Designing a nanobody against a cyanobacterial aldolase

The surface this nanobody covers is mostly helical, with a short loop and the C-terminal tail alongside, and it mixes charged side chains with hydrophobic ones. It belongs to a putative 4-hydroxy-4-methyl-2-oxoglutarate aldolase from Cyanophyceae.

Target sequence: MSNLICSTSDQSILTITDLAQQKNITSSIFFDAVRFIKQQKPGVVLGLAPKRGIRKMIGVIKRTARFELIGDRPPKDANFMVNVPIGGIIAIEIGPSAGPNTPIGSIVEQSLYQQGVAGIVIGGRLRDVESIPEERSIWALGTTCCGAYGELWEEEVDCPISILGTRVTLESLIVADESGIVVSPPLTPREVEIVGKFVDADNYAQFLVQHKGMNSNDAKDKASECFGLL

Starting nanobody (VHH): QVQLVESGGALVQPGGSLRLSCAASGFTSSNRNMRWYRQAPGKEREWVAGIISVRGVTSYEDSVEGRFTISRDDARNTVYLQMNSLKPEDTAVYYCTKAKHAFSYPEGDGYWGQGTQVTVSS

Predicted starting complex, target first:
Amino acid sequence: MSNLICSTSDQSILTITDLAQQKNITSSIFFDAVRFIKQQKPGVVLGLAPKRGIRKMIGVIKRTARFELIGDRPPKDANFMVNVPIGGIIAIEIGPSAGPNTPIGSIVEQSLYQQGVAGIVIGGRLRDVESIPEERSIWALGTTCCGAYGELWEEEVDCPISILGTRVTLESLIVADESGIVVSPPLTPREVEIVGKFVDADNYAQFLVQHKGMNSNDAKDKASECFGLL
Amino acid sequence: QVQLVESGGALVQPGGSLRLSCAASGFTSSNRNMRWYRQAPGKEREWVAGIISVRGVTSYEDSVEGRFTISRDDARNTVYLQMNSLKPEDTAVYYCTKAKHAFSYPEGDGYWGQGTQVTVSS
Repeated sequence: MSNLICSTSDQSILTITDLAQQKNITSSIFFDAVRFIKQQKPGVVLGLAPKRGIRKMIGVIKRTARFELIGDRPPKDANFMVNVPIGGIIAIEIGPSAGPNTPIGSIVEQSLYQQGVAGIVIGGRLRDVESIPEERSIWALGTTCCGAYGELWEEEVDCPISILGTRVTLESLIVADESGIVVSPPLTPREVEIVGKFVDADNYAQFLVQHKGMNSNDAKDKASECFGLL
Repeated sequence: QVQLVESGGALVQPGGSLRLSCAASGFTSSNRNMRWYRQAPGKEREWVAGIISVRGVTSYEDSVEGRFTISRDDARNTVYLQMNSLKPEDTAVYYCTKAKHAFSYPEGDGYWGQGTQVTVSS
């Protein structure tokens, strides 16, 4: 087993999205890997759920926006939808005073998707769900019929934001699935390599427990040594 | 018997430098992952720096990044903490630690040294 795995080259894998094309990365494995690498727990967002058919999202935050209740400000067009980086994930904070209102409905979602957005994380609700294609990657608290025009103010774009109490910034790494969302600081190519080894070690440890009757700690220790994590 | 022994703690003036050492012995595991913690009087222990894997990937708590450097000498089974530009708030007992198992953390299940006192004052 280990001899076959130890012959691979890692120089073609530079980013988390490159790695995700080659390995099954879950939020749980990624949490453990980042905690191992950075020696501190990564951010976690719990309470959002996928609202369309894509139930796994891995990528880089390339746009943030923070919205609040409009108050006495005049309505204006939103800027967060302009020149959105291709392949990025967008994260939206909606302030607690905004009630059920959201800037993300079917028209805005279609515009973002047409620009090549890979996914959307909403610290709030999603509008027009029945009009949004199933082939979308959108995490939100729930749904609403309440829009943003005349109700919400776009306070700032591409700033640090908070999603359910977790800090999210440009270039944050996201791994989201049914267990939750992990929010990581950027990883170097060397650190991405370690994530890959962590995935391989986790798979091997699981095999040792299930098929060799090894206890969990011994299996993890052996797998970690096999894949060079020690 | 598993042992971690810290050394190098001293009294130093603000802006000064110290190098702490942690000699490890009695471990049968090839786990080379090591961490430094510190505890100021009346405060809880806090993580300072860590070094992981054969490739020596390092990480630091925000307040020490750029000033402290963790390194490892595998031949001597020793981990170092080079502390530069020391400040009065760095005053603490410094501990080196090692988790008992891969992917565990010393707060819950780990080995701790006796600590070495670092005092930064004029």

All structures and binding effects here are predictions, not experimental findings. Numbering runs sequentially along each chain rather than by an antibody scheme. Each round makes replacements in the current lead, the best binder so far.

Problem: What verdict would you give F103->W in CDR3?

Solution: Favourable; predicted binding goes up. Phenylalanine rests against target F36, F198, K220, S224 and L229. Tryptophan keeps F198 and K220, trades F36 and L229 for A201 and D202, and hydrogen-bonds to S224. Its larger ring probably covers these helices better. W103 is carried forward.

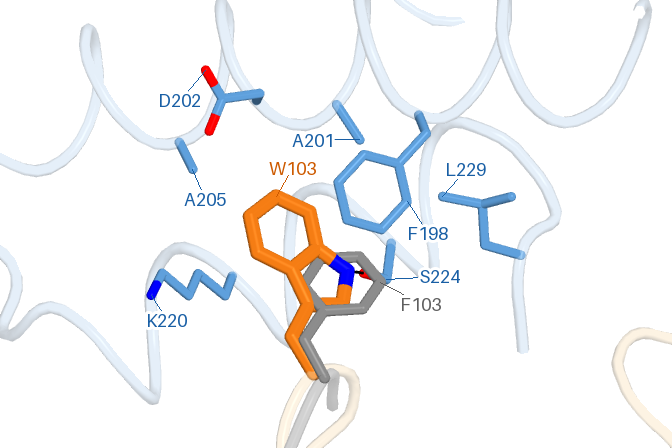
F103->W near target F198, A201, K220 and S224, with the old side chain gray, the new one orange and target residues blue. The close-ups each come from a single predicted structure, whose polar contacts are dashed; the text follows the consensus of the predictions, so the two can differ.

Problem: Should S53->D in CDR2 be considered a downgrade from the current lead?

Solution: No, a predicted upgrade. Serine only grazes the target's tail, whereas aspartate lies against target I194 and forms a salt bridge with K197. That charge pairing plausibly outweighs the loss of a backbone hydrogen bond from binder R55 to target R190. D53 joins the current lead.

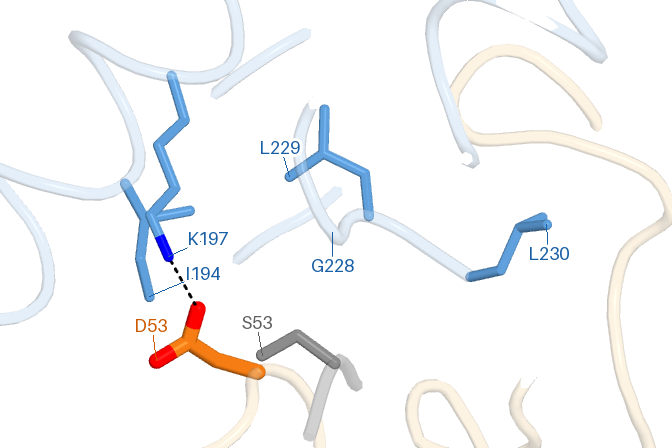
S53->D with target I194, K197 and G228 to L230.

Problem: Does I52->D/S104->D, spanning CDR2 and CDR3, leave affinity intact?

Solution: No, predicted affinity drops sharply, and no reliable bound arrangement emerges. Binder I52 normally sits against target F36, I37 and I194, while binder S104 has no lasting contact. A charge in that hydrophobic patch is a likely cause, though this round cannot separate the replacements.

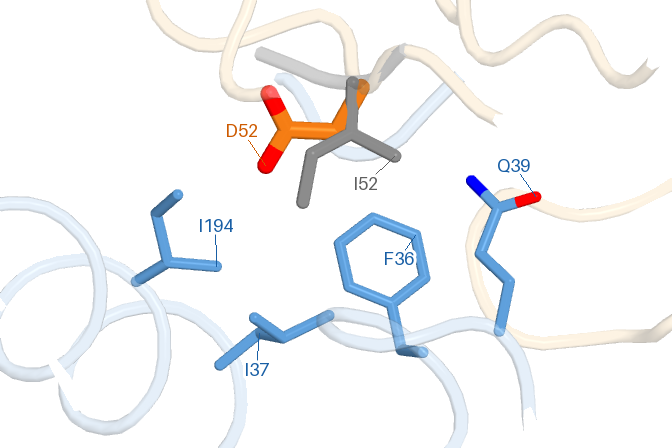
I52->D, laid onto the earlier pose, beside target F36, I37 and I194.

Problem: Is it correct to say that I52->L outperforms the current lead?

Solution: Incorrect; it is predicted to underperform. Leucine keeps target F36 and I37 but loses I194, and binder D53 gives up its salt bridge to target K197. The two side chains are similarly hydrophobic, so the position of the branch seems to matter.

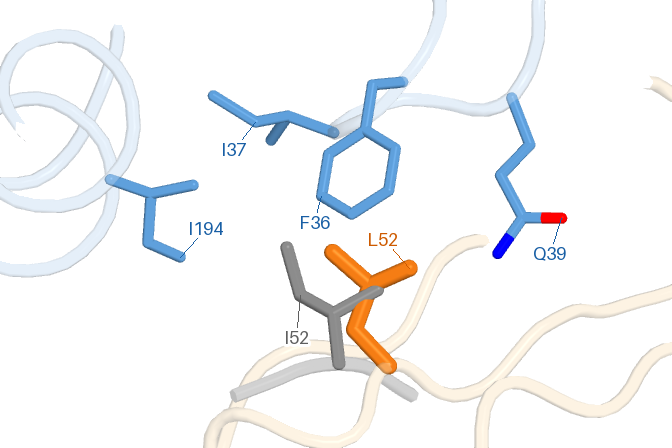
I52->L beside target F36, I37 and I194.

Problem: If you tried R32->K/G50->Y, in CDR1 and CDR2, what would you anticipate?

Solution: A decline in predicted binding. Binder R32 shares a backbone hydrogen bond with target L230, which lysine only brushes. Glycine hardly reaches target Q39, while tyrosine presses on both Q39 and F36, and binder D53 leaves target I194. The added bulk may shift the fit, but either replacement could be responsible.

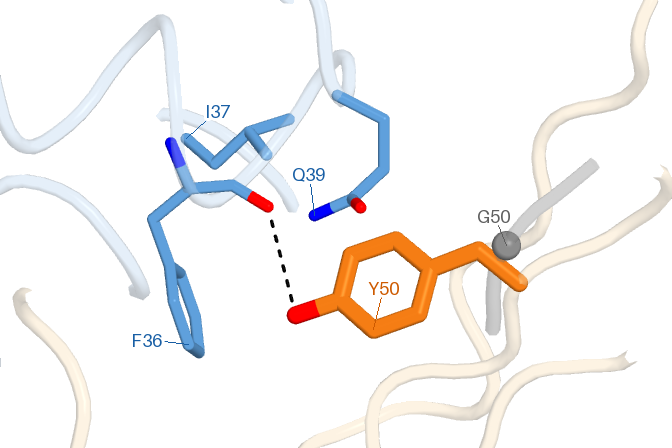
G50->Y with target F36, I37 and Q39.

Problem: Sort the binder's R35->D, in CDR1, into one of three bins: stronger, weaker or unchanged.

Solution: Much weaker, by prediction. Arginine leans on target Q39 and hydrogen-bonds to it; with aspartate, the nanobody cannot be placed with confidence. A short acidic side chain presumably cannot match arginine's reach or donate that bond.

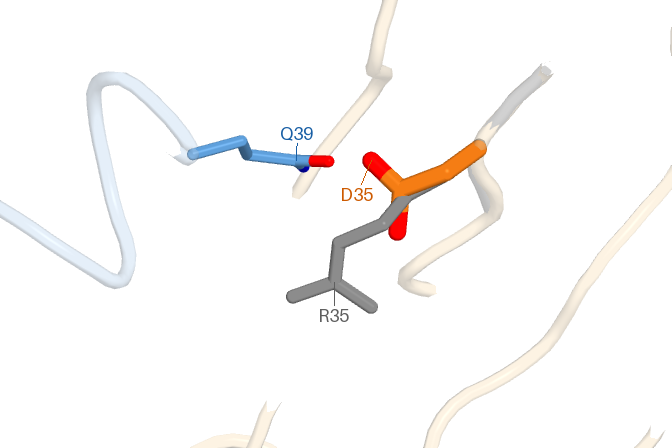
Binder R35->D, laid onto the earlier pose, near target Q39.

Problem: What is your verdict on G50->R?

Solution: Unfavourable; computed binding goes down. Where glycine makes almost no contact, arginine hydrogen-bonds to target Q39 and the backbone of F36. However, binder D53 loses target I194 and K197. As with tyrosine, a large residue here may gain local contacts at the expense of the rest of CDR2.

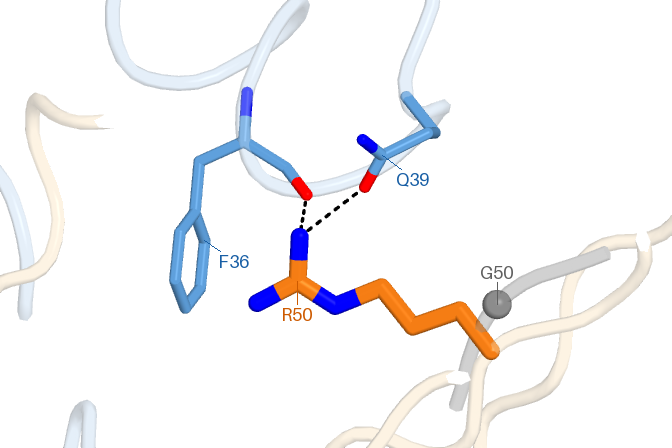
G50->R with target F36 and Q39.

Problem: Should A102->V in CDR3 count as a downgrade?

Solution: Yes, a predicted downgrade. Alanine nestles against target F36, F198 and L229, its backbone bonded to S224. Valine instead touches S224, L229 and L230 without that bond, and binder W103 comes away from target F198 and A201. The extra bulk appears to unseat the neighbouring tryptophan.

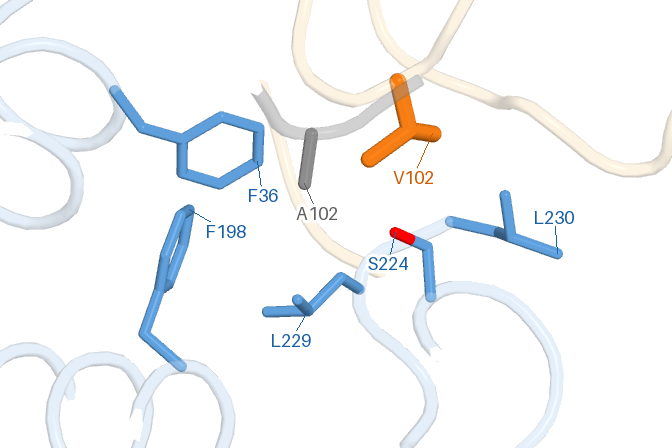
A102->V among target F36, F198, S224, L229 and L230.

Problem: Does S59->E in CDR2 leave affinity intact?

Solution: No, modelled affinity falls steeply. Serine touches target K38. Glutamate adds a salt bridge to that lysine but also approaches the target's negatively charged E191. Repulsion may cost more than the new pairing gains.

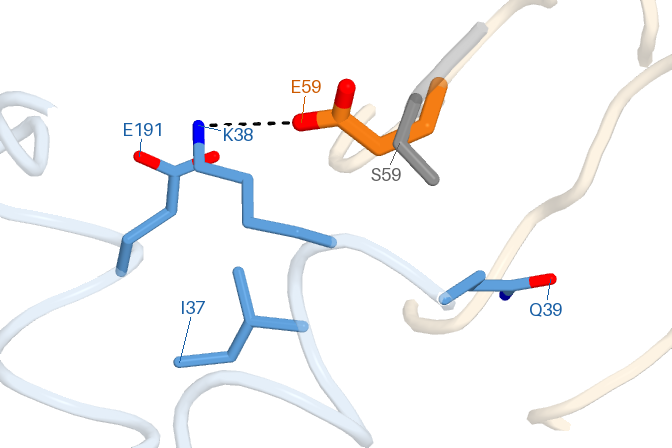
S59->E near target K38 and E191.

Problem: Is it correct that N33->D/Y105->R, in CDR1 and CDR3, outperforms the current lead?

Solution: Incorrect; its predicted binding is far weaker. Aspartate still touches target L230 but loses asparagine's backbone bond to it and the contact with F36. Binder Y105 hydrogen-bonds to the target's R35; arginine stays against that residue but bonds to the backbone of target Q39 instead. Either lost bond could contribute.

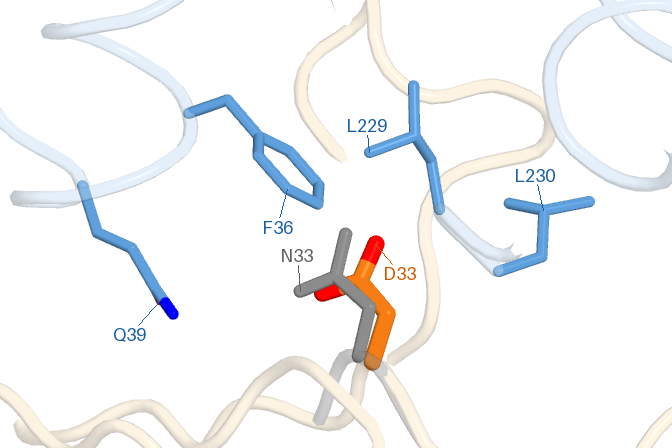
N33->D with target F36, Q39, L229 and L230.

Problem: What outcome would you anticipate from I52->T/Y105->F?

Solution: A large predicted decline, with no dependable model of the complex. Threonine offers less hydrophobic surface to target F36, I37 and I194, and phenylalanine lacks tyrosine's hydroxyl for bonding to target R35. Both are plausible costs, and this round isolates neither.

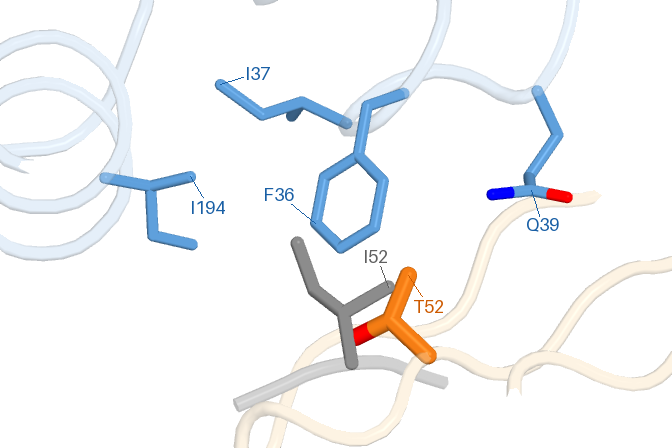
I52->T beside target F36, I37 and I194.

Problem: Where does W103->S belong: stronger binder, weaker binder or no change?

Solution: A far weaker binder, as computed. In the current lead, tryptophan spans target D32, F198, A201, D202 and K220, and its backbone bonds to target R35. Serine holds no stable contact, which supports the idea that this site rewards a broad ring.

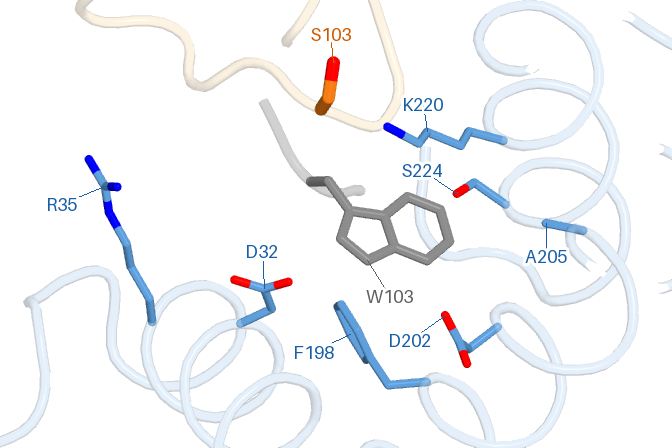
W103->S with target D32, R35, F198, D202 and K220.

Problem: What verdict would you give N33->T?

Solution: Unfavourable; expected binding goes down. Asparagine lies against target F36 and L230, with a backbone bond to the latter, while threonine only skims both. Its branch close to the backbone may fit poorly beside the tail.

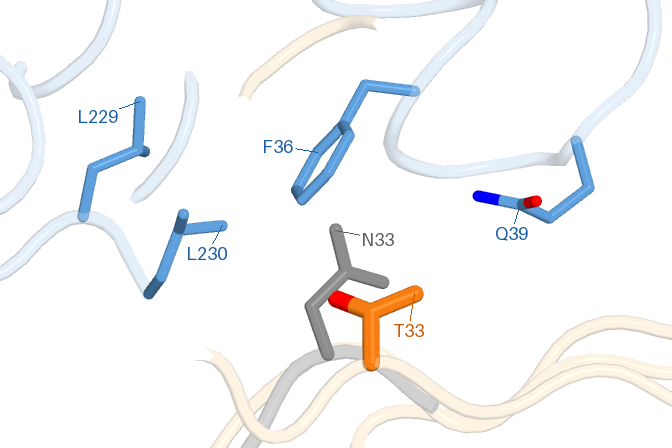
N33->T near target F36, L229 and L230.

Problem: Should R55->Y/H101->R, in CDR2 and CDR3, be considered a downgrade?

Solution: No, a predicted upgrade. Binder R55 pairs with target E193 but sits near the positive R190 and K197. Tyrosine removes that conflict, lies across all of these plus I194 and G228, and hydrogen-bonds to the backbone of F227. Binder H101 touches target K220, whereas arginine rests on N217 and forms salt bridges with D218 and D221.

Elsewhere, binder S29 and N31 gain hydrogen bonds to target E225, though binder D53 loses target I194 and K197. Better charge matching at both sites is a reasonable explanation, but neither replacement can take sole credit. Both enter the current lead.

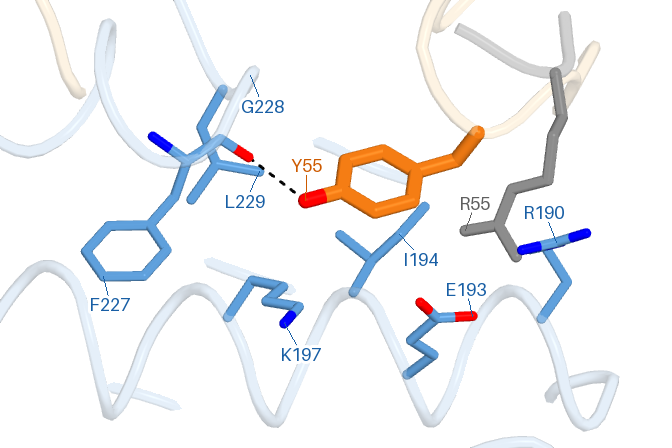
R55->Y among target R190, E193, I194, K197 and F227.

Problem: In this new setting, does I52->L leave affinity intact?

Solution: No, predicted affinity drops a long way. Leucine now retains only target F36, losing both I37 and I194. The patch again seems to prefer isoleucine's shape.

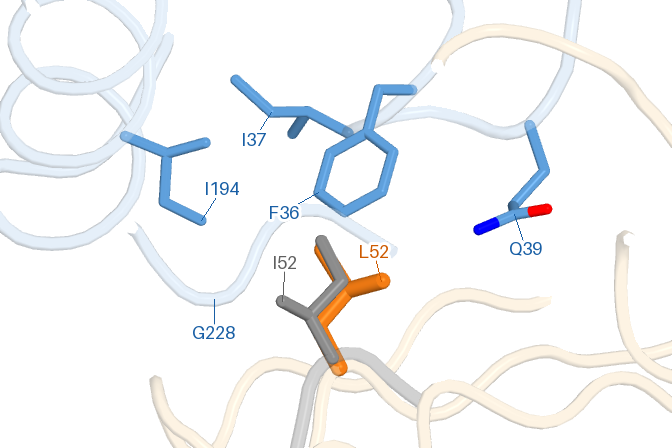
I52->L with target F36, I37, I194 and G228.

Problem: Is it correct to say that S30->R in CDR1 outperforms the current lead?

Solution: Incorrect; it is predicted to fall far behind. Serine's backbone bonds to target E225, while arginine finds no consistent partner. Binder S29 and N31 also lose their bonds to E225, and binder N33 its bond to target G228. The loop appears to be dislodged, and the return of binder D53's salt bridge does not compensate.

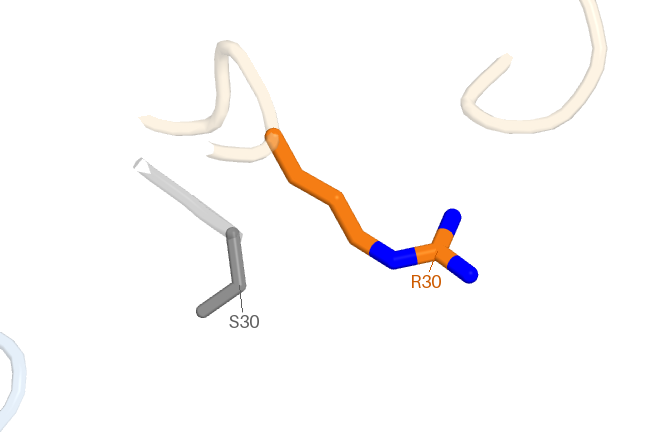
S30->R, with the old binder laid onto the new pose and no target residue close enough to draw.

Problem: If you tried N33->D alone, what would you anticipate?

Solution: A steep decline in computed binding. Asparagine hydrogen-bonds to the backbone of target G228 and L230, and the aspartate variant has no trustworthy placement. Losing the amide donor and bringing negative charge near the target's C-terminus are both possible reasons.

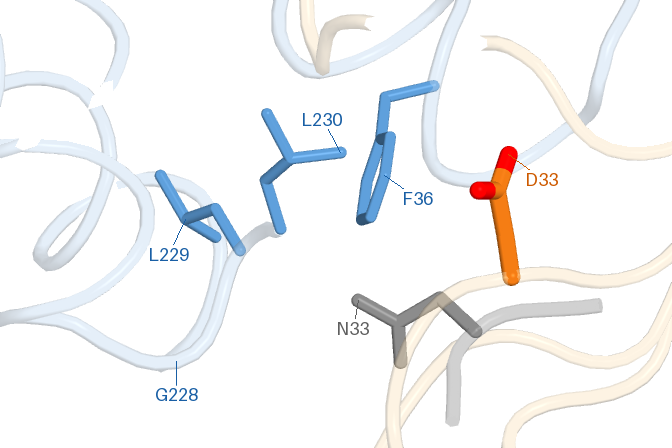
N33->D beside target F36 and G228 to L230.

The best design overall carries S53->D/R55->Y/H101->R/F103->W. It is predicted to bind far better than the starting nanobody, with moderate confidence in the modelled interface.

Final sequence: QVQLVESGGALVQPGGSLRLSCAASGFTSSNRNMRWYRQAPGKEREWVAGIIDVYGVTSYEDSVEGRFTISRDDARNTVYLQMNSLKPEDTAVYYCTKAKRAWSYPEGDGYWGQGTQVTVSS

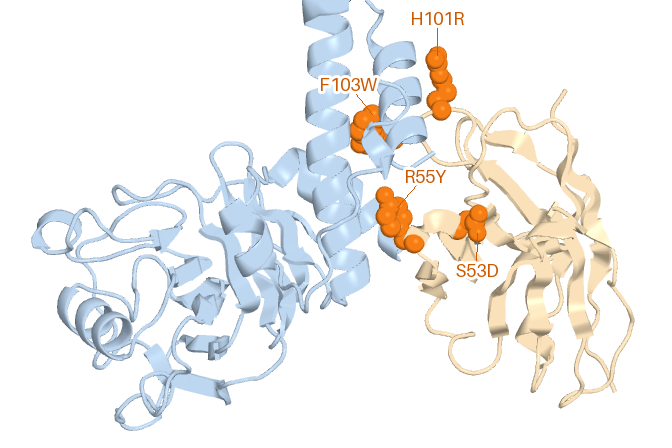
The final complex, with the target pale blue, the binder pale orange and side chains that differ from the start as orange spheres.

The predictions favour a binder anchored by isoleucine at 52, against target F36, I37 and I194, and tryptophan at 103, against target F198, A201 and K220. Tyrosine at 55 and arginine at 101 help as a pair, the latter facing the target's acidic D218 and D221. Aspartate at 53 helps when introduced, although its salt bridge is absent from the final model. In CDR1, the predictions favour keeping S30 for target E225, N33 for the tail and R35 for target Q39. They argue against added bulk at binder positions 30, 50 and 102, acidic side chains at 33, 35 and 59, and even a close substitute for isoleucine at 52.